# Side-chain swaps in a minibinder against a Pseudomonas fimbrial subunit

The target was the CS1 type fimbrial major subunit from Pseudomonas.

Target sequence: MREPACKISHLAIAASLALWMQAGFAAREEQIFEVTVSIPTADFYVLPVDSRFLEHEQIMSWDSSRETLKPLRALFDVRNVSGGITARLGHEPQIFNGEDLIGLSVKFNNQLLTLTDTVVVPESEAKPGARVPLAIEVIKPQGGFRPGEYYGSMIIIFEAQTPSG

Starting minibinder, 67 residues: SMELRLYQLQTGKIKQVLLMHLIAKDEDEEEDEEIREKFMKMPEEMMEKVIEKIIEEVEEEEEKAKQ

Folding the sequences together gives this model.
Amino acid sequence: MREPACKISHLAIAASLALWMQAGFAAREEQIFEVTVSIPTADFYVLPVDSRFLEHEQIMSWDSSRETLKPLRALFDVRNVSGGITARLGHEPQIFNGEDLIGLSVKFNNQLLTLTDTVVVPESEAKPGARVPLAIEVIKPQGGFRPGEYYGSMIIIFEAQTPSG
Amino acid sequence: SMELRLYQLQTGKIKQVLLMHLIAKDEDEEEDEEIREKFMKMPEEMMEKVIEKIIEEVEEEEEKAKQ
């Protein structure tokens, strides 16, 4: 059996919150999570070109003529001096209005992201650095969209590849 | 809000985690702050779950490297 690392397809995305608050796990996590969450290195980074992207919620606006949400697009500067860059989703990307879930399609550098690693920036592009797009689109549900405000999150995990890998 | 987190691991691998909050609504519609706050908490707890999984992956990789 392969590692089911991203089988968060459990419906319990909204309901799984409280169950993992065990003292044993918390103690181990705190030691590891003391690693700085701040500045990417000059050797490896994935950063939005517009720094305001990090300061605000991202809004997907309604497109009445197409009866769907407008895609969300942003440019990212990326670099890895050691090799390529892979990406994967931390969970199924979805937005929710309290009743209905709408799935999202996420592409980085024109590569569709899934729950498993995909090379999104090959070594030849990553070493000198590149400016690449992020595109987020809704997956149009059958029967159209129900009214309401939809909220959600997206988690992308990038990893710098090394020559030995 | 969106948080950018960088984790550097003992194995020399560098992982960067991007969390984004998404809102789909009519541009002219006023936001309900209480509802928004409730939904925004979900991504943070999911992030911790994702980080737990990353820690497990690193521990497995380190174990293999010692063999």
């Amino acid at each position: 059996m392969r590692e089911p690392a991203c089988k968060i397809s459990h419906l319990a995305i909204a309901a799984s919150l409280a169950l993992w608050m065990q003292a044993g796990f918390a103690a181990r996590e705190e030691q590891i999570f003391e690693v700085t969450v701040s500045i990417p290195t000059a050797d490896f980074y994935v950063l939005p070109v517009d720094s305001r992207f990090l300061e605000h919620e991202q809004i997907m606006s309604w497109d009445s003529s197409r009866e769907t949400l407008k895609p969300l697009r942003a440019l990212f500067d990326v670099r890895n001096v050691s090799g390529g860059i892979t990406a994967r989703l931390g969970h199924e990307p979805q937005i929710f209005n309290g009743e209905d879930l709408i799935g999202l399609s996420v592409k980085f550098n024109n590569q569709l992201l899934t729950l498993t690693d995909t090379v999104v920036v090959p070594e030849s592009e990553a070493k000198p650095g590149a400016r690449v797009p992020l595109a987020i689109e809704v997956i149009k549900p059958q029967g159209g969209f129900r009214p309401g405000e939809y909220y959600g999150s997206m988690i992308i995990i990038f990893e710098a590849q090394t020559p030995s890998g | 809000s969106m948080e950018l987190r960088l984790y550097q691991l003992q194995t020399g691998k560098i992982k960067q985690v991007l969390l984004m909050h998404l809102i789909a609504k009519d541009e002219d519609e006023e936001e309900d702050e209480e509802i928004r706050e409730k939904f925004m908490k979900m991504p943070e707890e999911m992030m911790e779950k994702v980080i737990e999984k990353i820690i497990e992956e690193v521990e497995e990789e380190e174990e293999k490297a010692k063999q």

Every structure and every effect on binding described here came from calculation rather than experiment.

## Arg5His + Met42Leu

The first design, Arg5His + Met42Leu, left predicted binding about where it started. In the binder's first strand, Arg5 had no stable contact with the target, whereas His5 lay against target Val35 in a shifted pose. Position 42, in the binder's helix, made no lasting contact as either methionine or leucine. The starting sequence remained the incumbent, the best design so far.

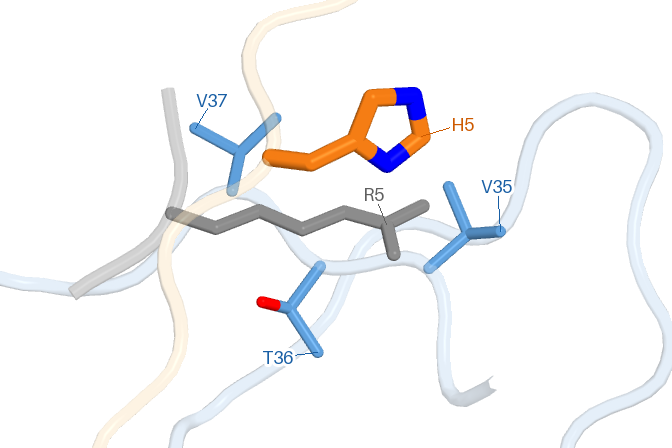
Arg5His near target Val35, Thr36 and Val37, with the old side chain in gray, the new one in orange and target residues in blue. Here and below, any dashes link polar atoms that lie close in one sampled model; the text counts only contacts that most of the models share.

## Lys13Tyr + Ile23Asn

Lys13Tyr + Ile23Asn was disfavored by the calculation. Both positions lay in the binder's second strand. Lys13 had formed a salt bridge with target Glu159, while Ile23 had rested against target Glu57 and Tyr151 and made backbone hydrogen bonds to Gln58 and Met60. The variant could not be placed reliably. Losing the charge pair or putting a polar amide at a packing site might each have been responsible.

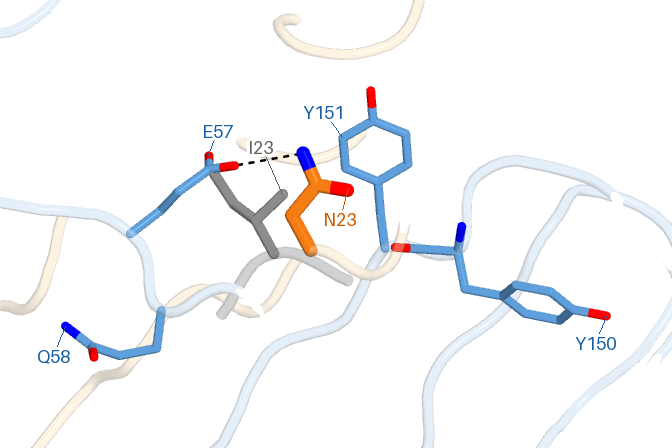
Ile23Asn with target Glu57, Gln58, Tyr150 and Tyr151.

## Leu22Asp + Phe39Asn + Glu52Arg

Leu22Asp + Phe39Asn + Glu52Arg came out behind in the prediction. In the incumbent, Leu22 in the second strand touched target Gln58 and Ile95, and Phe39 in the helix met target Phe96 and Tyr151. Binder Glu52 had no regular partner. No dependable pose emerged, but replacing two hydrophobic contact residues with small polar ones, one of them charged, seemed the likeliest cause.

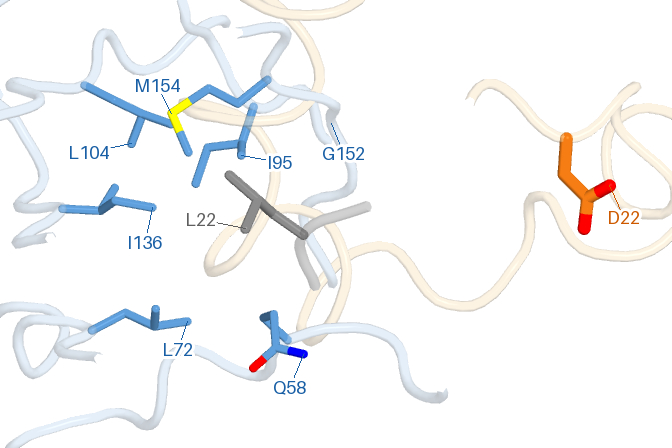
Leu22Asp, laid onto the earlier pose, among target Gln58, Leu72, Ile95 and Met154.

## Val17Phe + Leu19Ile + Glu57Lys

With Val17Phe + Leu19Ile + Glu57Lys, the predicted effect was neutral, and the incumbent stayed. In a shifted pose, the binder's larger Phe17 reached target Ile155 as well as Ile157, while its strand neighbor Ile19 only grazed Ile155, where leucine had packed. In the helix, Lys57 gave up the salt bridge to target Arg88. Gains and losses may have cancelled, or each may have mattered little.

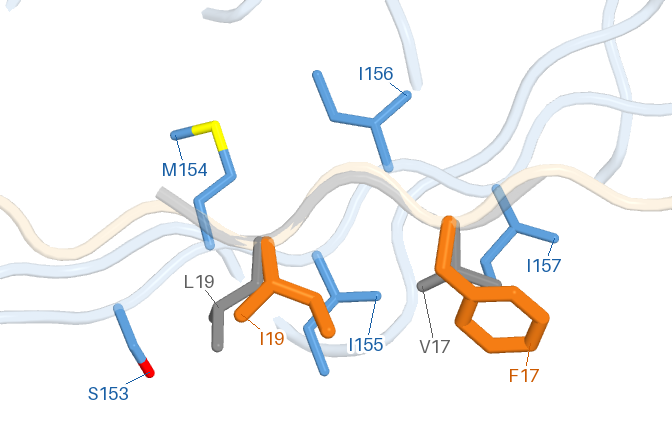
Val17Phe and Leu19Ile beside the target stretch from Ser153 to Ile157.

## Pro43Leu

Pro43Leu finished level with the incumbent in the prediction and was not kept. Proline at this helix position had touched target Ser153, and leucine met Tyr151 and Gly152 instead. As the pose moved, binder Met47 took over the Ser153 contact, but binder Leu18 lost target Phe158. The swap appeared to redistribute packing without improving it.

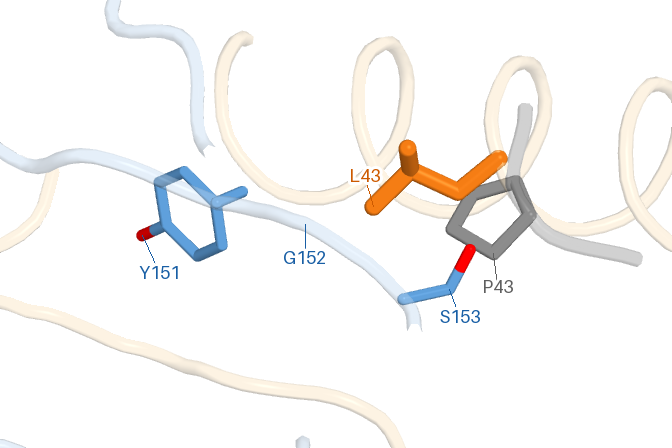
Pro43Leu with target Tyr151, Gly152 and Ser153, the old binder laid onto the new pose.

## Glu60Gln

Glu60Gln made no appreciable difference to the calculation, so the incumbent stood. Neither side chain at this helix position engaged the target consistently, which probably explained why the charge was dispensable.

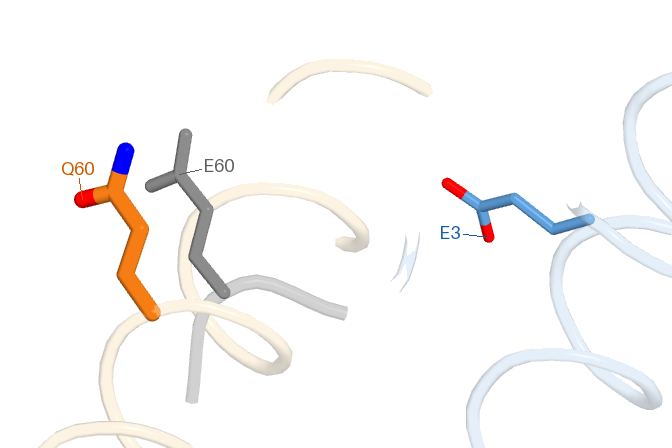
Glu60Gln with target Glu3.

## His21Lys + Ile35Phe + Phe39Met

His21Lys + Ile35Phe + Phe39Met was favored by the calculation and became the incumbent. Binder Ile35 had lacked a stable contact, but in the shifted pose Phe35 reached from the helix to target Asn97, Gly98 and Tyr151. Binder Met39 preserved the packing against target Phe96 and Tyr151, and binder Lys21 kept the backbone hydrogen bond to target Gln58. The broad surface of the new ring was the most plausible source of the gain, although no design isolated it.

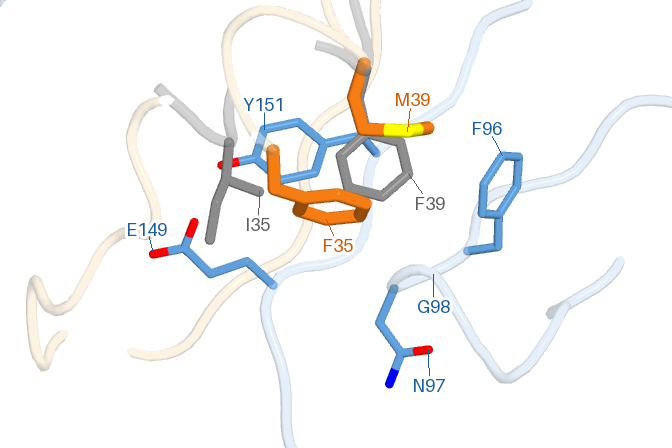
Phe39Met and Ile35Phe with target Phe96, Asn97, Gly98 and Tyr151.

## Leu18Phe + Glu30Gly + Met40Gly

Leu18Phe + Glu30Gly + Met40Gly gave a far poorer predicted binder, with no trustworthy pose. Leu18, in the binder's second strand, had nestled among target Phe76, Ile156 and Phe158, where a ring may have been too bulky. Glycine at binder position 40 removed a side chain that had lain on target Tyr151, and could also have weakened the helix. The binder's loop residue Glu30 had only brushed target Glu149. These contributions could not be separated.

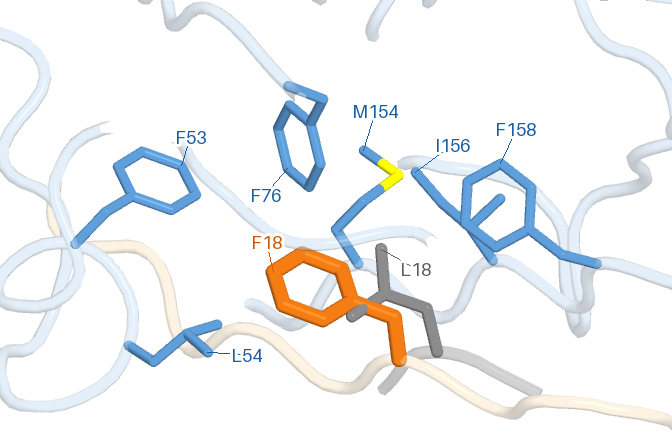
Leu18Phe among target Phe53, Phe76, Ile156 and Phe158.

## Leu6Phe + Glu30Ala + Glu57Asp

For Leu6Phe + Glu30Ala + Glu57Asp, the predicted effect was negative. Phe6 in the first strand touched target Pro40, as leucine had, and binder Leu4 gained a contact with target Leu54. However, Ala30 lost the marginal contact with target Glu149, and Asp57 made no salt bridge to target Arg88, presumably because aspartate is shorter. That bridge was an incomplete explanation, since the design containing Glu57Lys had lost it without a net penalty.

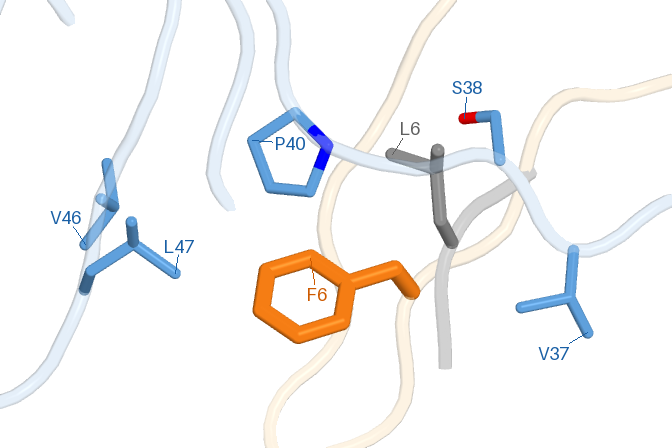
Leu6Phe near target Val37, Ser38 and Pro40, the old binder laid onto the new pose.

## Val50Thr

Val50Thr came out ahead in the prediction and was carried forward. Valine in the binder's helix had contacted target Gly90, Ile155 and Ile157. Threonine kept the first two and exchanged Ile157 for His91, while binder Pro43 picked up target Tyr151 and Gly152. Some packing was lost elsewhere, including binder Leu18 on target Phe158. Threonine has nearly the shape of valine but carries a hydroxyl, which may have suited the border between the target's isoleucines and its more polar loop.

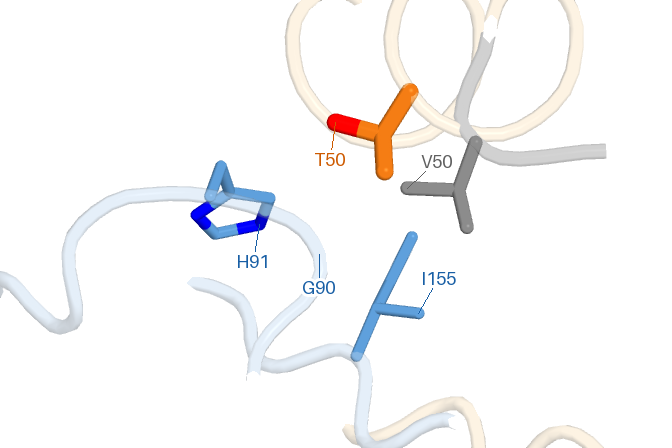
Val50Thr with target Gly90, His91 and Ile155, the old binder laid onto the new pose.

## Met40Lys + Glu57Arg

Met40Lys + Glu57Arg was strongly disfavored by the calculation. The complex could not be modelled with confidence, so only the old contacts offered clues. Lysine put a charge where binder Met40 had covered target Tyr151, and arginine put a positive group where binder Glu57 had paired with target Arg88. Because an earlier design had tolerated lysine at 57, suspicion fell somewhat more on position 40.

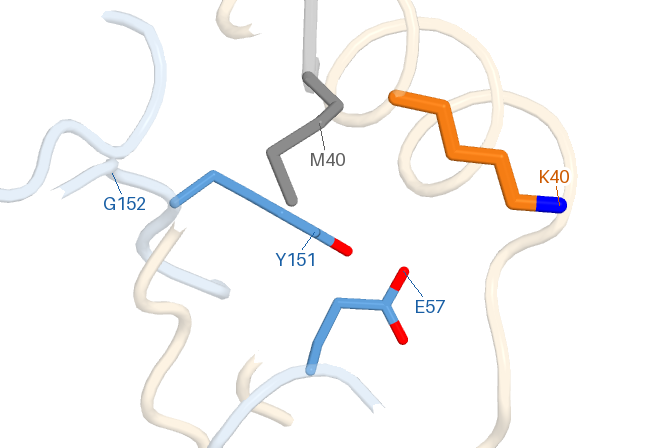
Met40Lys, laid onto the earlier pose, with target Glu57, Tyr151 and Gly152.

## Gln10Tyr + Gln16Val + Ile23Met

Gln10Tyr + Gln16Val + Ile23Met produced a poorer predicted binder. Val16 still paired through its backbone with target Phe158 and packed against Phe44, but it could not replace glutamine's hydrogen bond to the backbone of target Val46, a plausible cost. Binder Met23 kept isoleucine's partners. In a binder loop, Tyr10 lost a faint contact with target Arg28, and binder Glu62 lost its salt bridge to the same arginine.

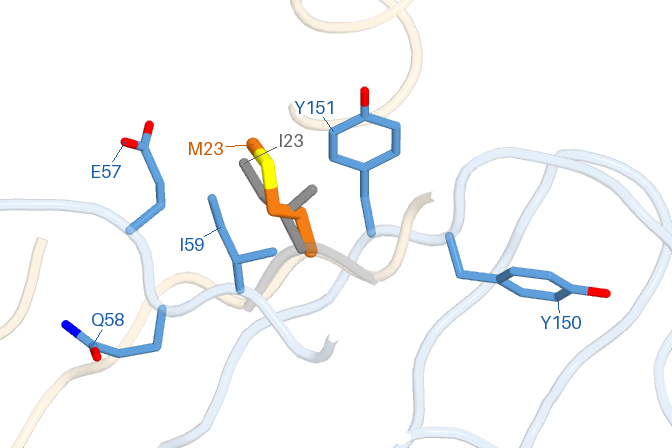
Ile23Met with target Glu57, Gln58, Ile59 and Tyr151.

## Gln8Leu + Glu57Leu

Gln8Leu + Glu57Leu fell far behind in the prediction and yielded no reliable pose. Gln8, in the binder's first strand, had only skimmed target Gln31 and Ile32, while leucine at 57 could not sustain the salt bridge to target Arg88. These contacts did not account for so large a drop.

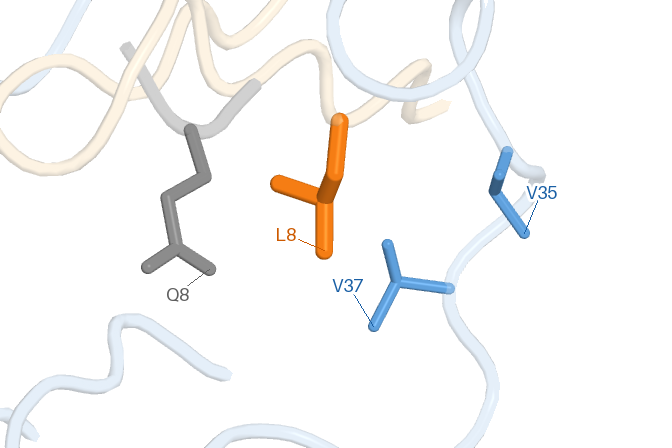
Gln8Leu, laid onto the earlier pose, near target Val35 and Val37.

## Leu22Gln

Leu22Gln alone had a strongly negative predicted effect. Binder Leu22 had packed against target Gln58, Ile95 and Met154 while its backbone bonded to Gly152. The variant's placement was uncertain, but burying an amide in these largely nonpolar surroundings would probably cost hydrogen bonds to water with little in return. The earlier loss by the design containing Leu22Asp fitted this reading.

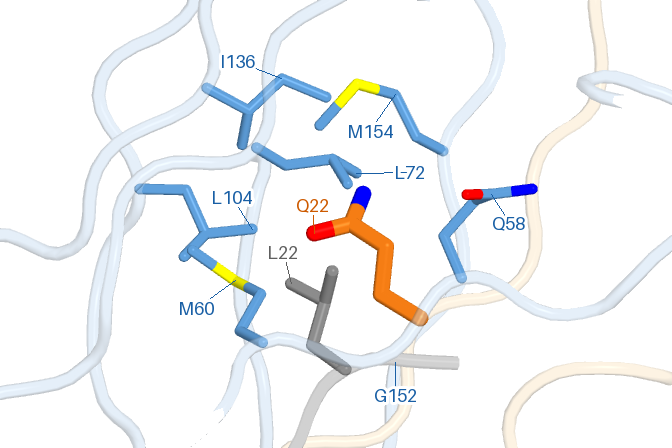
Leu22Gln among target Gln58, Met60, Leu72, Leu104, Ile136 and Met154.

## Leu19Pro + Met46Gln

Leu19Pro + Met46Gln was a better predicted binder and took over as the incumbent. Pro19 made only glancing contact with target Met154 and Ile155, where leucine had packed on the latter. Its neighbors gained, however: binder Leu18 added target Phe53 and Phe158, and binder Met20 added target Ile156. In the helix, Gln46 lay against target His91 as methionine had. Proline often disrupts strands, but here it may have helped seat the flanking side chains, or glutamine may have better suited the polar histidine. Neither swap was tested alone.

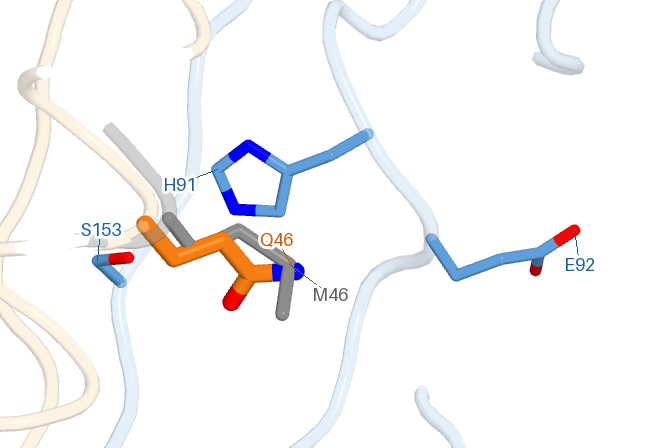
Met46Gln with target His91, Glu92 and Ser153.

## Leu18Gln

Leu18Gln was heavily disfavored by the calculation. Glutamine retained the backbone hydrogen bond to target Ile156 but lost all of leucine's packing on target Phe53, Phe76, Ile156 and Phe158. The pose moved, and binder Met2 and Leu4 lost contacts with target Leu54. Backbone pairing apparently could not compensate for a polar side chain in this hydrophobic pocket.

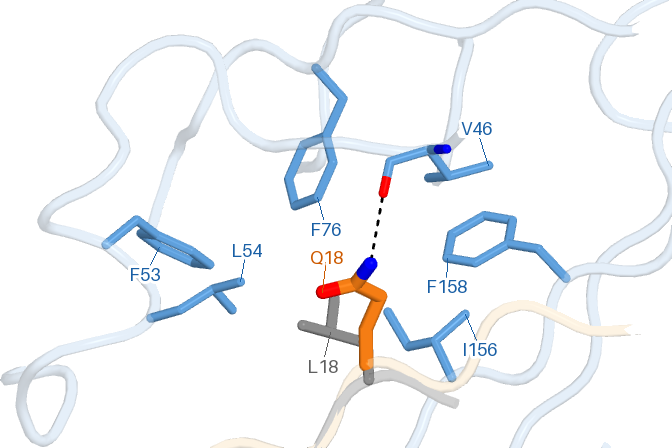
Leu18Gln among target Phe53, Leu54, Phe76, Ile156 and Phe158.

## Ile23Val + Pro43Leu

Ile23Val + Pro43Leu came out ahead in the prediction, and both swaps were kept. The smaller Val23 held the same target partners, Glu57, Ile59 and Tyr151, along with its backbone bonds. Leu43 covered target Tyr151, Gly152 and Ser153 as proline had, though without the hydrogen bond to Ser153. Elsewhere, binder Phe35 regained target Asn97 and Gly98 and binder Asp32 gained a hydrogen bond to target Glu149, while the second strand lost some packing. Pro43Leu had been neutral in the starting sequence, so the gain may have come from Val23, the combination or the intervening swaps.

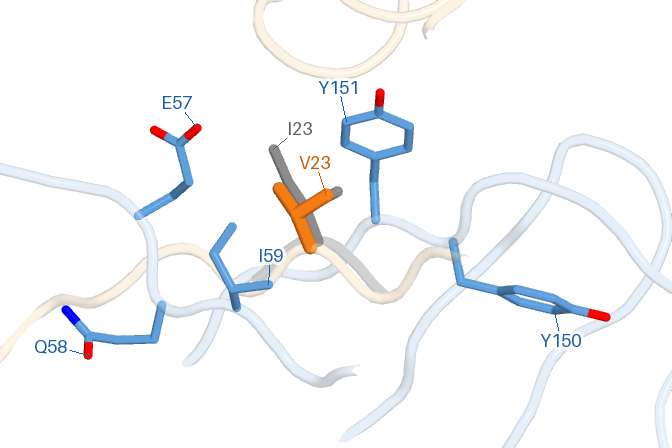
Ile23Val with target Glu57, Gln58, Ile59 and Tyr151.

## Glu30Tyr

Glu30Tyr made a much poorer predicted binder and was dropped. The binder's loop glutamate had scarcely touched target Glu149, and tyrosine found no stable partner, so local contacts did not explain the result. The pose shifted, and binder Lys15 lost its salt bridge to target Glu159 while binder Lys25 lost its backbone bond to target Met60. An indirect effect through the loop's shape was possible.

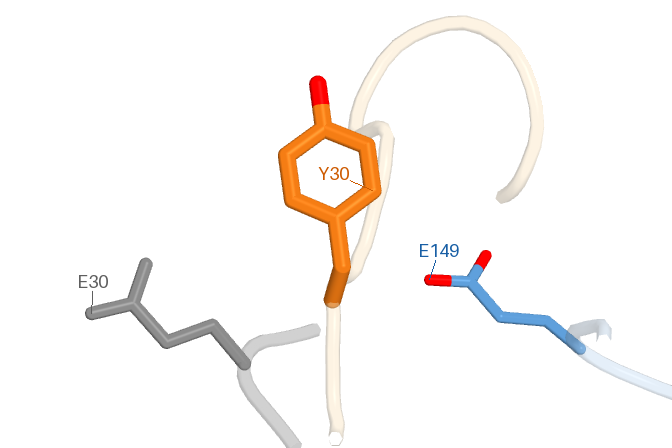
Glu30Tyr with target Glu149.

## The final design and what the target wants

The best design overall was the one made by Ile23Val + Pro43Leu, which stood far ahead of the start in the prediction and had a confidently modelled interface. In full it carried Leu19Pro + His21Lys + Ile23Val + Ile35Phe + Phe39Met + Pro43Leu + Met46Gln + Val50Thr.

Final sequence: SMELRLYQLQTGKIKQVLPMKLVAKDEDEEEDEEFREKMMKMLEEQMEKTIEKIIEEVEEEEEKAKQ

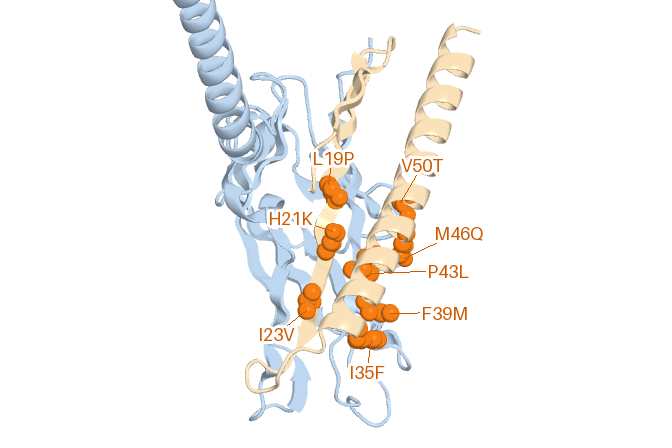
The whole final complex, with the target in pale blue, the binder in pale orange and side chains that differ from the start as orange spheres.

The predictions favored a binder strand, residues 14 to 25, that paired with the target backbone from Tyr150 to Ala160 and also from Gln58 to Trp62. Its Ile14, Leu18, Met20 and Leu22 supplied hydrophobic packing. The evidence was clearest for leucine at 18 and 22, where glutamine alone was very costly. Gln16 added a side-chain hydrogen bond, and a small branched hydrophobic residue sufficed at 23.

On the binder's helix, the predictions favored nonpolar side chains around target Tyr151, provided by Phe35, Met39, Met40 and Leu43. Beside target His91 they favored neutral polar ones, Thr50 and possibly Gln46. Binder Lys15 and Glu57 complemented target Glu159 and Arg88, although the latter bridge was not always needed.

By these calculations, the changes to avoid were polar residues at binder positions 18 and 22 and tyrosine at 30, where every design that replaced glutamate fell behind. Weaker evidence, from combined swaps, argued against phenylalanine at 18, valine at 16, asparagine at 23 or 39, and glycine or lysine at 40.